# Reading a Nanobody Interface on a KEOPS Pcc1-like Subunit

Target, the KEOPS complex Pcc1-like subunit from Candidatus Bathyarchaeota archaeon (possibly one domain of it): MERVDPSGPVYAEITIDLPGDLADVMEGSLAPEVERPTSERSQVEVVAGEGKLVIRIKASDVAALRAAVNSYLRWVGAILDVVGSIE

Starting binder, a nanobody (VHH): QVQLQESGGGLVQAGDSLRLSCAASGRTSSIKIMGWFRQAPGKEREFVAASGYDTHYADSVKGRFTISRNNAKNTVYLQMNSLKPEDTAVYYCVARSSYTSNYSAPWFSSAYWGQGTQVTVSS

A model of the two together, with the target as the first chain:
Amino acid sequence: MERVDPSGPVYAEITIDLPGDLADVMEGSLAPEVERPTSERSQVEVVAGEGKLVIRIKASDVAALRAAVNSYLRWVGAILDVVGSIE
Amino acid sequence: QVQLQESGGGLVQAGDSLRLSCAASGRTSSIKIMGWFRQAPGKEREFVAASGYDTHYADSVKGRFTISRNNAKNTVYLQMNSLKPEDTAVYYCVARSSYTSNYSAPWFSSAYWGQGTQVTVSS
């Protein structure tokens, strides 16, 4: 099967339900990574509210989108591991 | 919602300094980023500076402009030094309720905008 990559940007939205104030903690922990330009091929927005963390990604192509999604989910996992280890 | 009110604009001569202020009211606890854009006549609105987790500046103003923020007053300031005629524009305050990597061309429509304050720099 041949796939033609879409020309122009592609988007993803990740919503994670997190208990209590953990969504707010996650938002604050991710802020430094969001505001540091680590990739020219993707842009990210992070917001927390109502027990949800929402990560929105705009990428120039599918490969860049996959890289950004993987990076942010890896960071979320790492932060959750740290929070769990200090309880 | 959030309302923004700019102040401090005016007419100055090249080389002068000016300080803009922007006060936020309404649901201000949700504000994560405050900043400034400007629009000169006949040009597109362009990014000037933002204060979120860190501070960020457009190359054209870096070293001359300083953004600062008083979170207790929900107010952002823009200290503009060594002003040039090309700094002439309407300066708009902006506030966002999310952290973002894109300060100059936001594609998520979550920003609140002020009505603008005119800055005119004569040679």

## The site

Residues are numbered sequentially along each chain as shown. The target site combines helix residues (D24, E27, G28, A31, P32, V34, E35), strand residues (S42 to V47, R56, K58) and the loop residues R36 and P37. Acidic side chains are prominent, with nonpolar A31 and V34 among them and strand backbone open to hydrogen bonding.

In the starting design, binder residue K32 in CDR1 forms a salt bridge with target E27. In CDR2, Y53 packs against A31, P32 and E35, while the backbones of Y53 and D54 hydrogen-bond to E35, as does H56. CDR3 supplies the rest: Y99 and S101 pair backbone to backbone with V46 and V44, and S98, N102, Y103, W107 and F108 also make contacts.

Every structure and effect below comes from modelling; none has been checked at the bench. Each step makes substitutions in the best design so far, called the baseline.

## Step 1: N to S at position 102, Y to W at position 103

Two CDR3 neighbours of the starting design change together. What happens to binding?

Prediction: the pair is predicted to leave binding about unchanged, so the baseline stays as it is. N102 hydrogen-bonds to target Q43 and packs on it; S102 keeps only the packing. Y103 hydrogen-bonds to E35 and packs on it; W103 likewise keeps only the packing. The retained contacts may be enough to offset the lost hydrogen bonds.

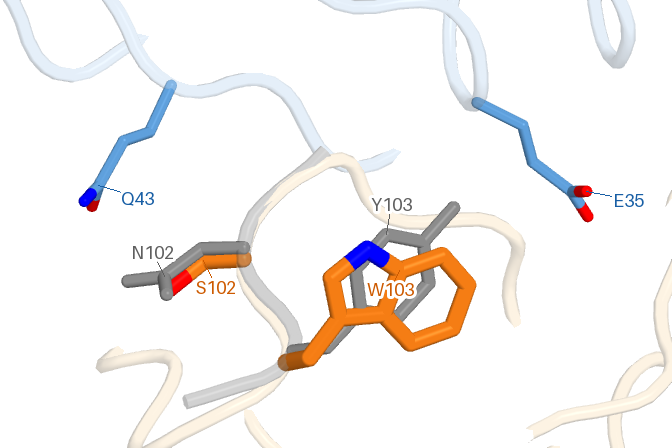
N to S at position 102 and Y to W at position 103, with target residues E35 and Q43; old side chains are gray, new ones orange and the target's residues blue. Each close-up shows one of several predicted models, with close polar atoms joined by dashes; only those that persist from model to model count as bonds in the text.

## Step 2: K to R at position 32, S to G at position 98

One substitution swaps basic residues in CDR1; the other removes a side chain in CDR3. Does the pair help or hurt?

Prediction: together they are predicted to improve binding greatly, and both enter the baseline. K32 bridges E27 alone, whereas R32 bridges both D24 and E27 and packs on E27. S98 gives up its hydrogen bond and packing with E45, leaving G98 with only slight contact with E27, V46 and V47. The broader charge pairing at position 32 is a plausible contributor, but the pair doesn't separate the two effects.

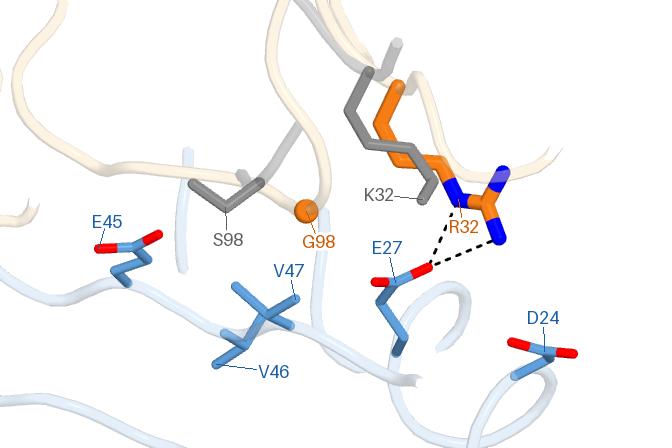
K to R at position 32 and S to G at position 98, with target residues D24, E27, E45, V46 and V47.

## Step 3: R to K at position 32, Y to W at position 103

Position 32 returns to lysine, now beside G98, and tryptophan appears again at 103. What follows?

Prediction: binding is predicted to stay about the same, and the baseline is kept. K32 still bridges E27 and packs on it, but no longer reaches D24. W103 packs on E35 without Y103's hydrogen bond. Lysine's positive charge still suits E27, which may explain why the change is tolerated here.

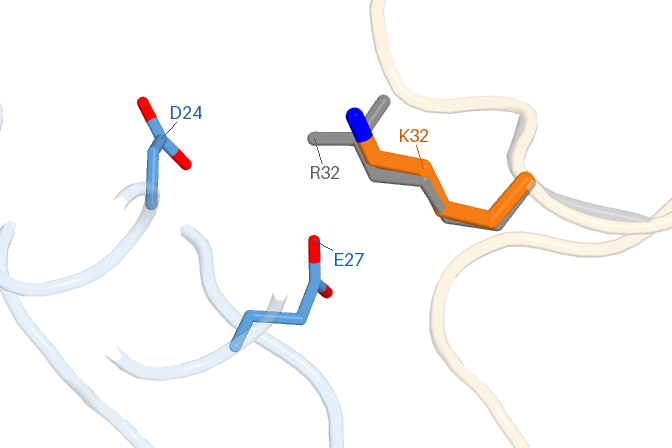
R to K at position 32, with target residues D24 and E27.

## Step 4: I to T at position 33, G to Y at position 98

CDR1 gains a polar residue and CDR3 a large aromatic one. Does either matter to the total?

Prediction: the pair is predicted to make little difference to binding, and the baseline doesn't change. I33 has only marginal contact with E35, and T33 has no lasting contact. Y98 packs on E45, where G98 makes only slight contacts. Elsewhere, R32 loses its bridge to D24 but hydrogen-bonds to the backbone of A48, and Y99 no longer packs on V34. Gains and losses may roughly cancel.

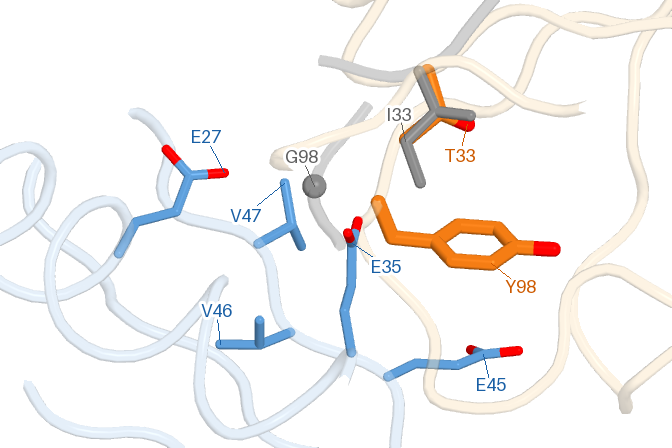
I to T at position 33 and G to Y at position 98, with target residues E27, E35, E45, V46 and V47.

## Step 5: R to K at position 32, G to K at position 98

Both positions, one in CDR1 and one in CDR3, become lysine. How does the design respond?

Prediction: this pair is predicted to impair binding severely, so neither substitution is kept. K32 retains the bridge to E27 but loses D24 and the packing. K98 packs on V47, yet its positive charge sits near target R56. Packing of Y99 and S101 on V34 disappears, as does Y103's hydrogen bond to E35. Repulsion between K98 and R56 is a likely part of the cost, though the pair leaves the shares unresolved.

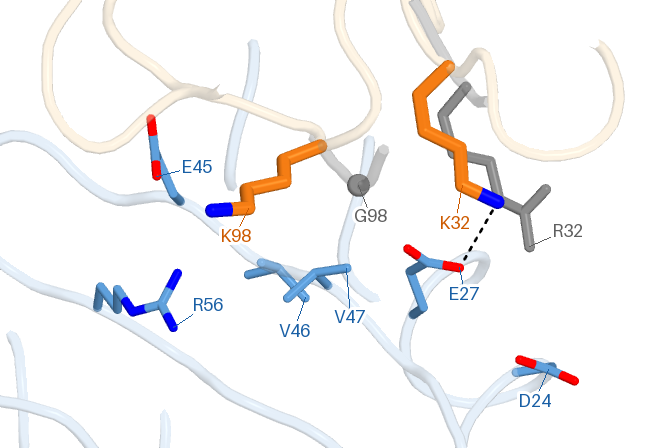
R to K at position 32 and G to K at position 98, with target residues D24, E27, E45, V46, V47 and R56.

## Step 6: R to E at position 96, F to D at position 108

Two CDR3 positions become acidic. What does that do on this target?

Prediction: binding is predicted to be severely impaired, and the baseline stands. R96 bridges E45 and packs on it; E96 holds no steady contact. F108 packs on E45, R56 and I57; D108 also holds none. W107 gains packing on V44, E45 and R56, evidently without making up the loss. Acidic side chains probably suit the surroundings of E45 poorly, but the two effects are not isolated.

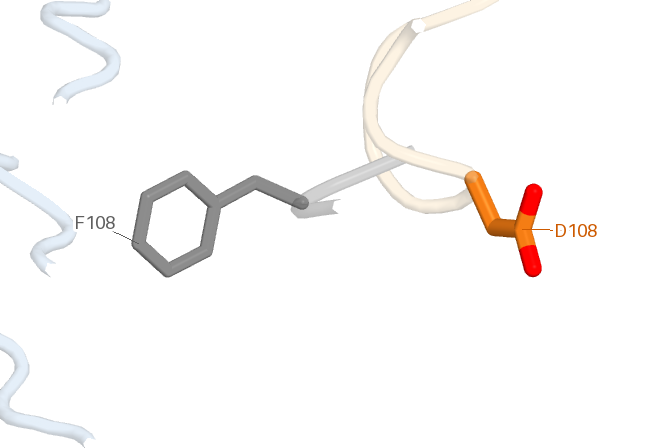
F to D at position 108, with the earlier binder laid onto the new pose; no target residue is close enough to be drawn.

## Step 7: D to E at position 54, F to I at position 108

CDR2 keeps its acid with a longer side chain, while CDR3 trades an aromatic residue for an aliphatic one. Is this better or worse?

Prediction: neither, as binding is predicted to be about equal, and the baseline remains. E54 keeps the backbone hydrogen bond to E35 that D54 makes. F108 packs on E45, R56 and I57; I108 packs on these plus Q43 and K58, and its backbone hydrogen-bonds to E45. A nonpolar side chain at 108 appears sufficient, aromatic or not.

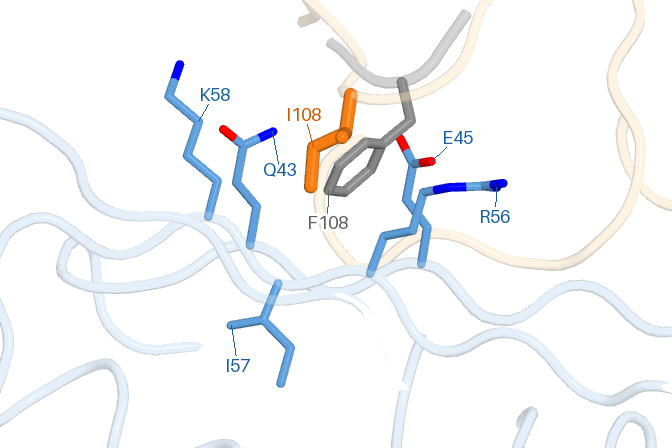
F to I at position 108, with target residues Q43, E45, R56, I57 and K58.

## Step 8: R to K at position 96, S to A at position 109

Both substitutions are in CDR3: one exchanges basic residues, the other removes a hydroxyl. Which way does binding move?

Prediction: the pair is predicted to improve binding, and both substitutions join the baseline. K96 keeps R96's salt bridge with E45 but not its packing. Neither S109 nor A109 holds a steady target contact. S101 loses packing on V34, Y103 on E35 and F108 on E45. The preserved charge fits E45, but these contacts don't explain the gain.

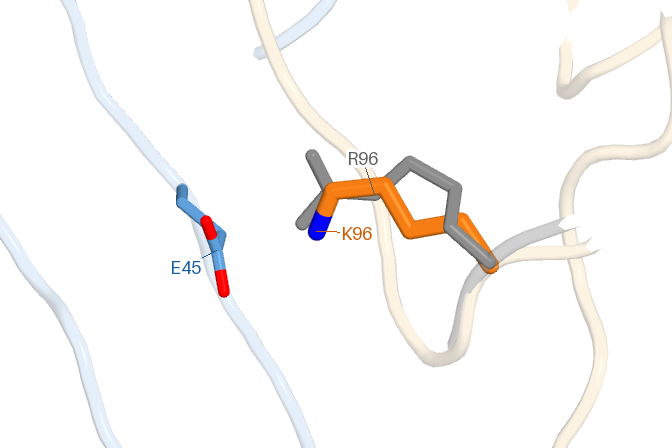
R to K at position 96, with target residue E45.

## Step 9: D to N at position 54, S to D at position 110

A negative charge leaves CDR2 and another enters CDR3. Does the exchange shift binding?

Prediction: it is predicted to have no clear effect, and the baseline carries on. D54 hydrogen-bonds to E35 through its backbone while its like charge lies nearby; N54 keeps the bond and removes the charge. S110 has no steady contact, and D110 places a negative charge near E45. Relief at one position may balance strain at the other.

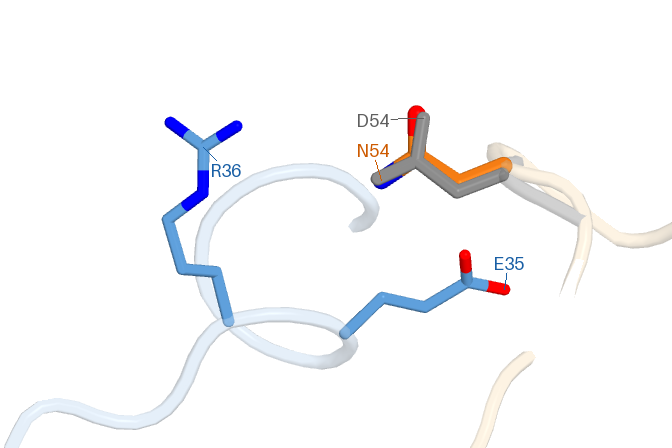
D to N at position 54, with target residues E35 and R36.

## Step 10: Y to E at position 53, Y to D at position 99

Two tyrosines, one in CDR2 and one in CDR3, become acids. What is the consequence?

Prediction: the pair is predicted to impair binding severely, and the baseline is retained. Y53 packs on A31, P32 and E35, with a backbone hydrogen bond to E35. Y99 packs on E27, A31, V34 and V46, and pairs with V46 through the backbone. The variant's placement is too uncertain to read new contacts. Swapping aromatic surface for negative charge near E27 and E35 is a likely cause, shared in unknown proportion.

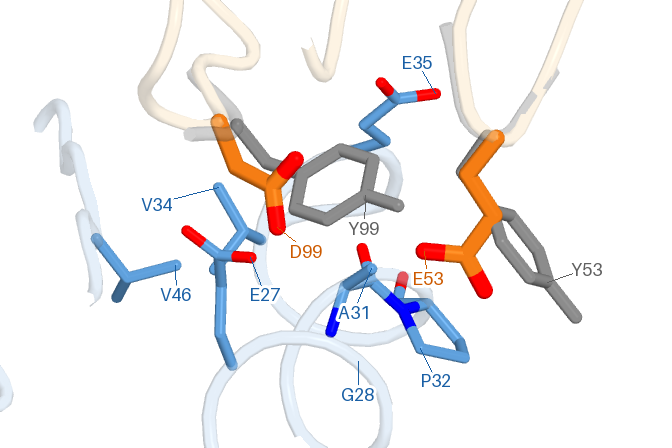
Y to E at position 53 and Y to D at position 99, with the variant laid onto the earlier design's pose and target residues E27, G28, A31, P32, V34, E35 and V46.

## Step 11: R to K at position 32, D to T at position 54

Lysine returns in CDR1 as CDR2 loses its acid. Does the design tolerate both?

Prediction: no, binding is predicted to be severely impaired, and the baseline is unchanged. K32 still bridges E27 and packs on it, but loses D24. T54 hydrogen-bonds to E35, in place of D54's backbone bond. T100 gains packing on E45 and S101 on V34. The lost D24 bridge may contribute, yet these contacts don't fully account for so large a drop.

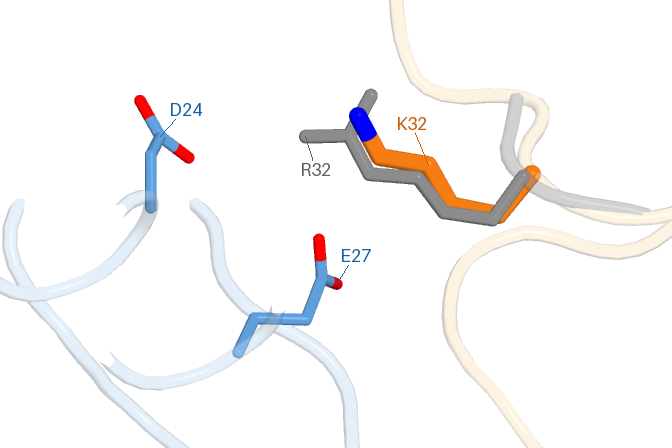
R to K at position 32, with target residues D24 and E27.

## Step 12: D to N at position 54, W to Y at position 107

Asparagine is tried again in CDR2, with a smaller aromatic residue in CDR3. How does this pair fare?

Prediction: binding is predicted to hold about level, and the baseline persists. N54 keeps the backbone hydrogen bond to E35. W107 packs on Q43 and K58, whereas Y107 makes only light contact with them. S101 gains packing on V34, which may help offset the smaller side chain at 107.

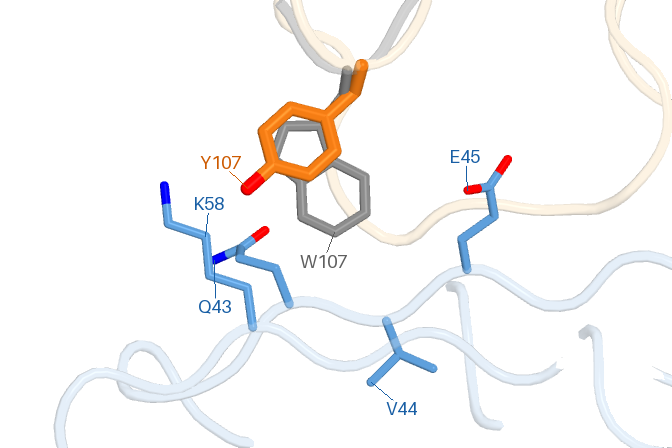
W to Y at position 107, with target residues Q43, V44, E45 and K58.

## Step 13: S to D at position 101, N to Q at position 102

Adjacent CDR3 residues change: one gains a charge, the other a longer side chain. What results?

Prediction: the pair is predicted to impair binding severely, so the baseline holds. S101 pairs with V44 backbone to backbone, and its side chain also hydrogen-bonds to V44's backbone. N102 hydrogen-bonds to Q43 and packs on it. The new pose is too unsure to show what replaces these contacts. A charged, bulkier residue at 101 may disturb the strand pairing, but Q102 could share the blame.

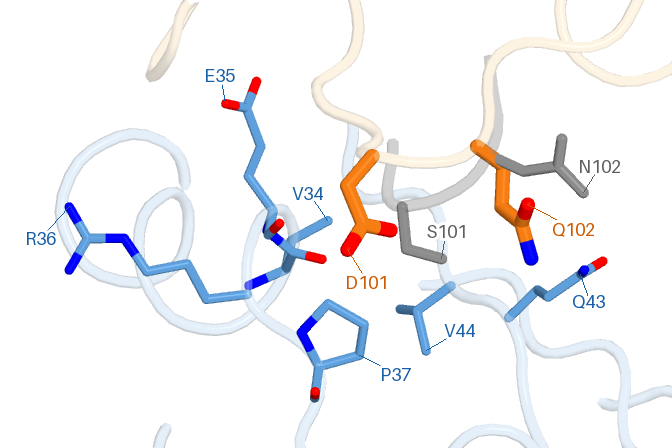
S to D at position 101 and N to Q at position 102, with the variant laid onto the earlier design's pose and target residues V34, E35, R36, P37, Q43 and V44.

## Step 14: S to H at position 97, Y to D at position 99

Aspartate reappears at 99, this time with histidine at 97, also in CDR3. Does the new partner alter the picture?

Prediction: binding is again predicted to be severely impaired, and the baseline survives. S97 only grazes V47, while Y99 has its broad packing and its backbone pairing with V46. No reliable placement is available for the variant. D99 is common to two severe losses with different partners, so it is the likelier cause, though never tested alone.

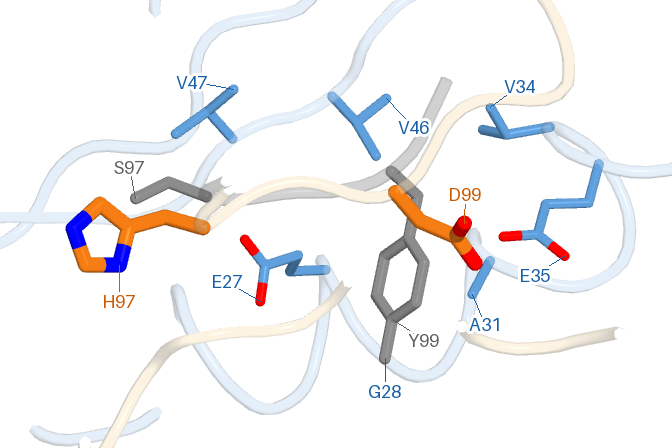
S to H at position 97 and Y to D at position 99, with the variant laid onto the earlier design's pose and target residues E27, G28, A31, V34, E35, V46 and V47.

## Step 15: R to K at position 32, G to S at position 98

Both positions revert to their starting residues, inside the current baseline. Is anything lost?

Prediction: yes, binding is predicted to be severely impaired, and the reversions are not kept. K32 bridges E27 but not D24. S98 hydrogen-bonds to E45 and packs on E45 and V47, while Y99 loses packing on V34 and V46. Weaker nonpolar packing by Y99 may outweigh the contacts that S98 adds.

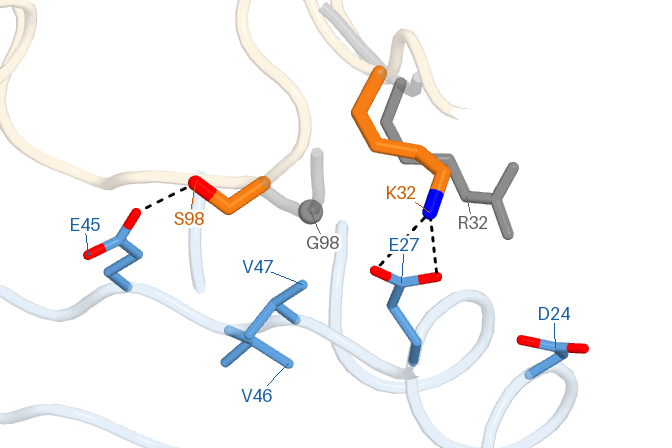
R to K at position 32 and G to S at position 98, with target residues D24, E27, E45, V46 and V47.

## Step 16: R to N at position 32, W to Y at position 107

CDR1 loses its positive charge, and tyrosine returns at 107 in CDR3. What now?

Prediction: this pair is predicted to impair binding severely, and the baseline endures. R32 bridges D24 and E27; W107 packs on Q43 and K58. The variant has no dependable pose to compare. Y107 is tolerated beside N54, so suspicion falls on N32, which cannot form a salt bridge with the target's acids.

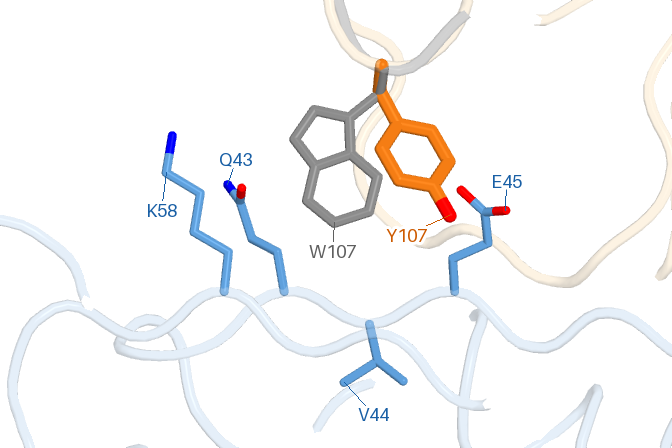
W to Y at position 107, with the variant laid onto the earlier design's pose and target residues Q43, V44, E45 and K58.

## Step 17: T to L at position 100, N to T at position 102

CDR3 gains a larger nonpolar residue at 100 and a smaller polar one at 102. Where does binding go?

Prediction: the pair is predicted to improve binding, and both substitutions are adopted. T100 only skims V34, E35, V44 and E45, whereas L100 packs on E45. T102 keeps N102's packing on Q43 without its hydrogen bond. S101 gains packing on V34, but R32 loses its D24 bridge and its packing on E27, and Y99 its packing on V46. Leucine's larger nonpolar surface may help, though the credit can't be divided.

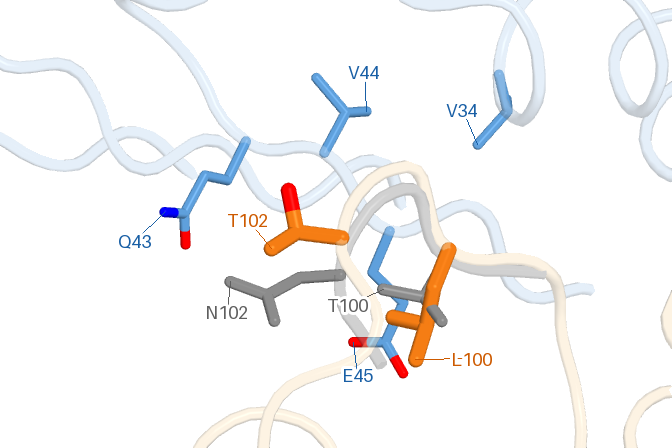
T to L at position 100 and N to T at position 102, with target residues V34, Q43, V44 and E45.

## The final design

The best design is the last baseline, carrying R32, K96, G98, L100, T102 and A109. It is predicted to bind far better than the start, with a confidently modelled interface.

Final binder: QVQLQESGGGLVQAGDSLRLSCAASGRTSSIRIMGWFRQAPGKEREFVAASGYDTHYADSVKGRFTISRNNAKNTVYLQMNSLKPEDTAVYYCVAKSGYLSTYSAPWFASAYWGQGTQVTVSS

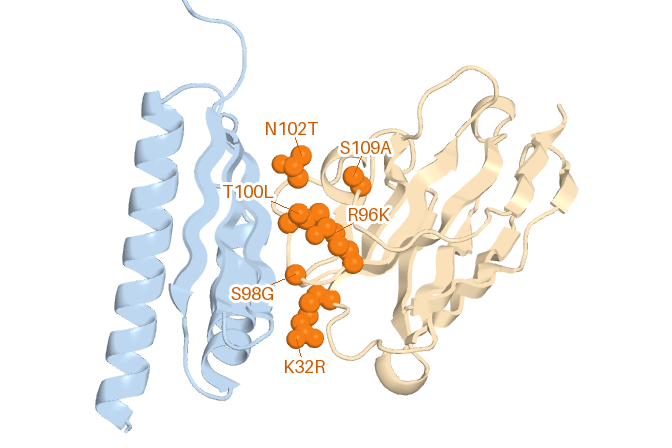
The whole final complex, with the target pale blue, the binder pale orange and the side chains that differ from the start shown as orange spheres.

## What this target wants from a binder

The predictions favor positive charge facing the target's acids. Position 32 needs a basic residue for E27; arginine is the safer choice, since lysine holds level in one pair but appears in several severe losses. The D24 bridge is not essential, as the final design lacks it. At 96, lysine or arginine suits E45, while glutamate appears only in a losing pair.

Tyrosines at 53 and 99 cover the nonpolar patch around A31 and V34, and the predictions advise against acids there, most clearly at 99. Serine at 101 supports the pairing with V44; aspartate is suspect. Position 102 accepts small polar residues that pack on Q43, and leucine at 100 is promising.

At 98, glycine is favored and tyrosine tolerated, while serine and lysine fall in losing pairs with K32. Position 103 accepts tyrosine or tryptophan, 107 tryptophan or, in one pair, tyrosine, and 108 phenylalanine or isoleucine, with aspartate best avoided. Position 54 contributes mainly through its backbone: aspartate, glutamate and asparagine perform alike, and threonine remains doubtful.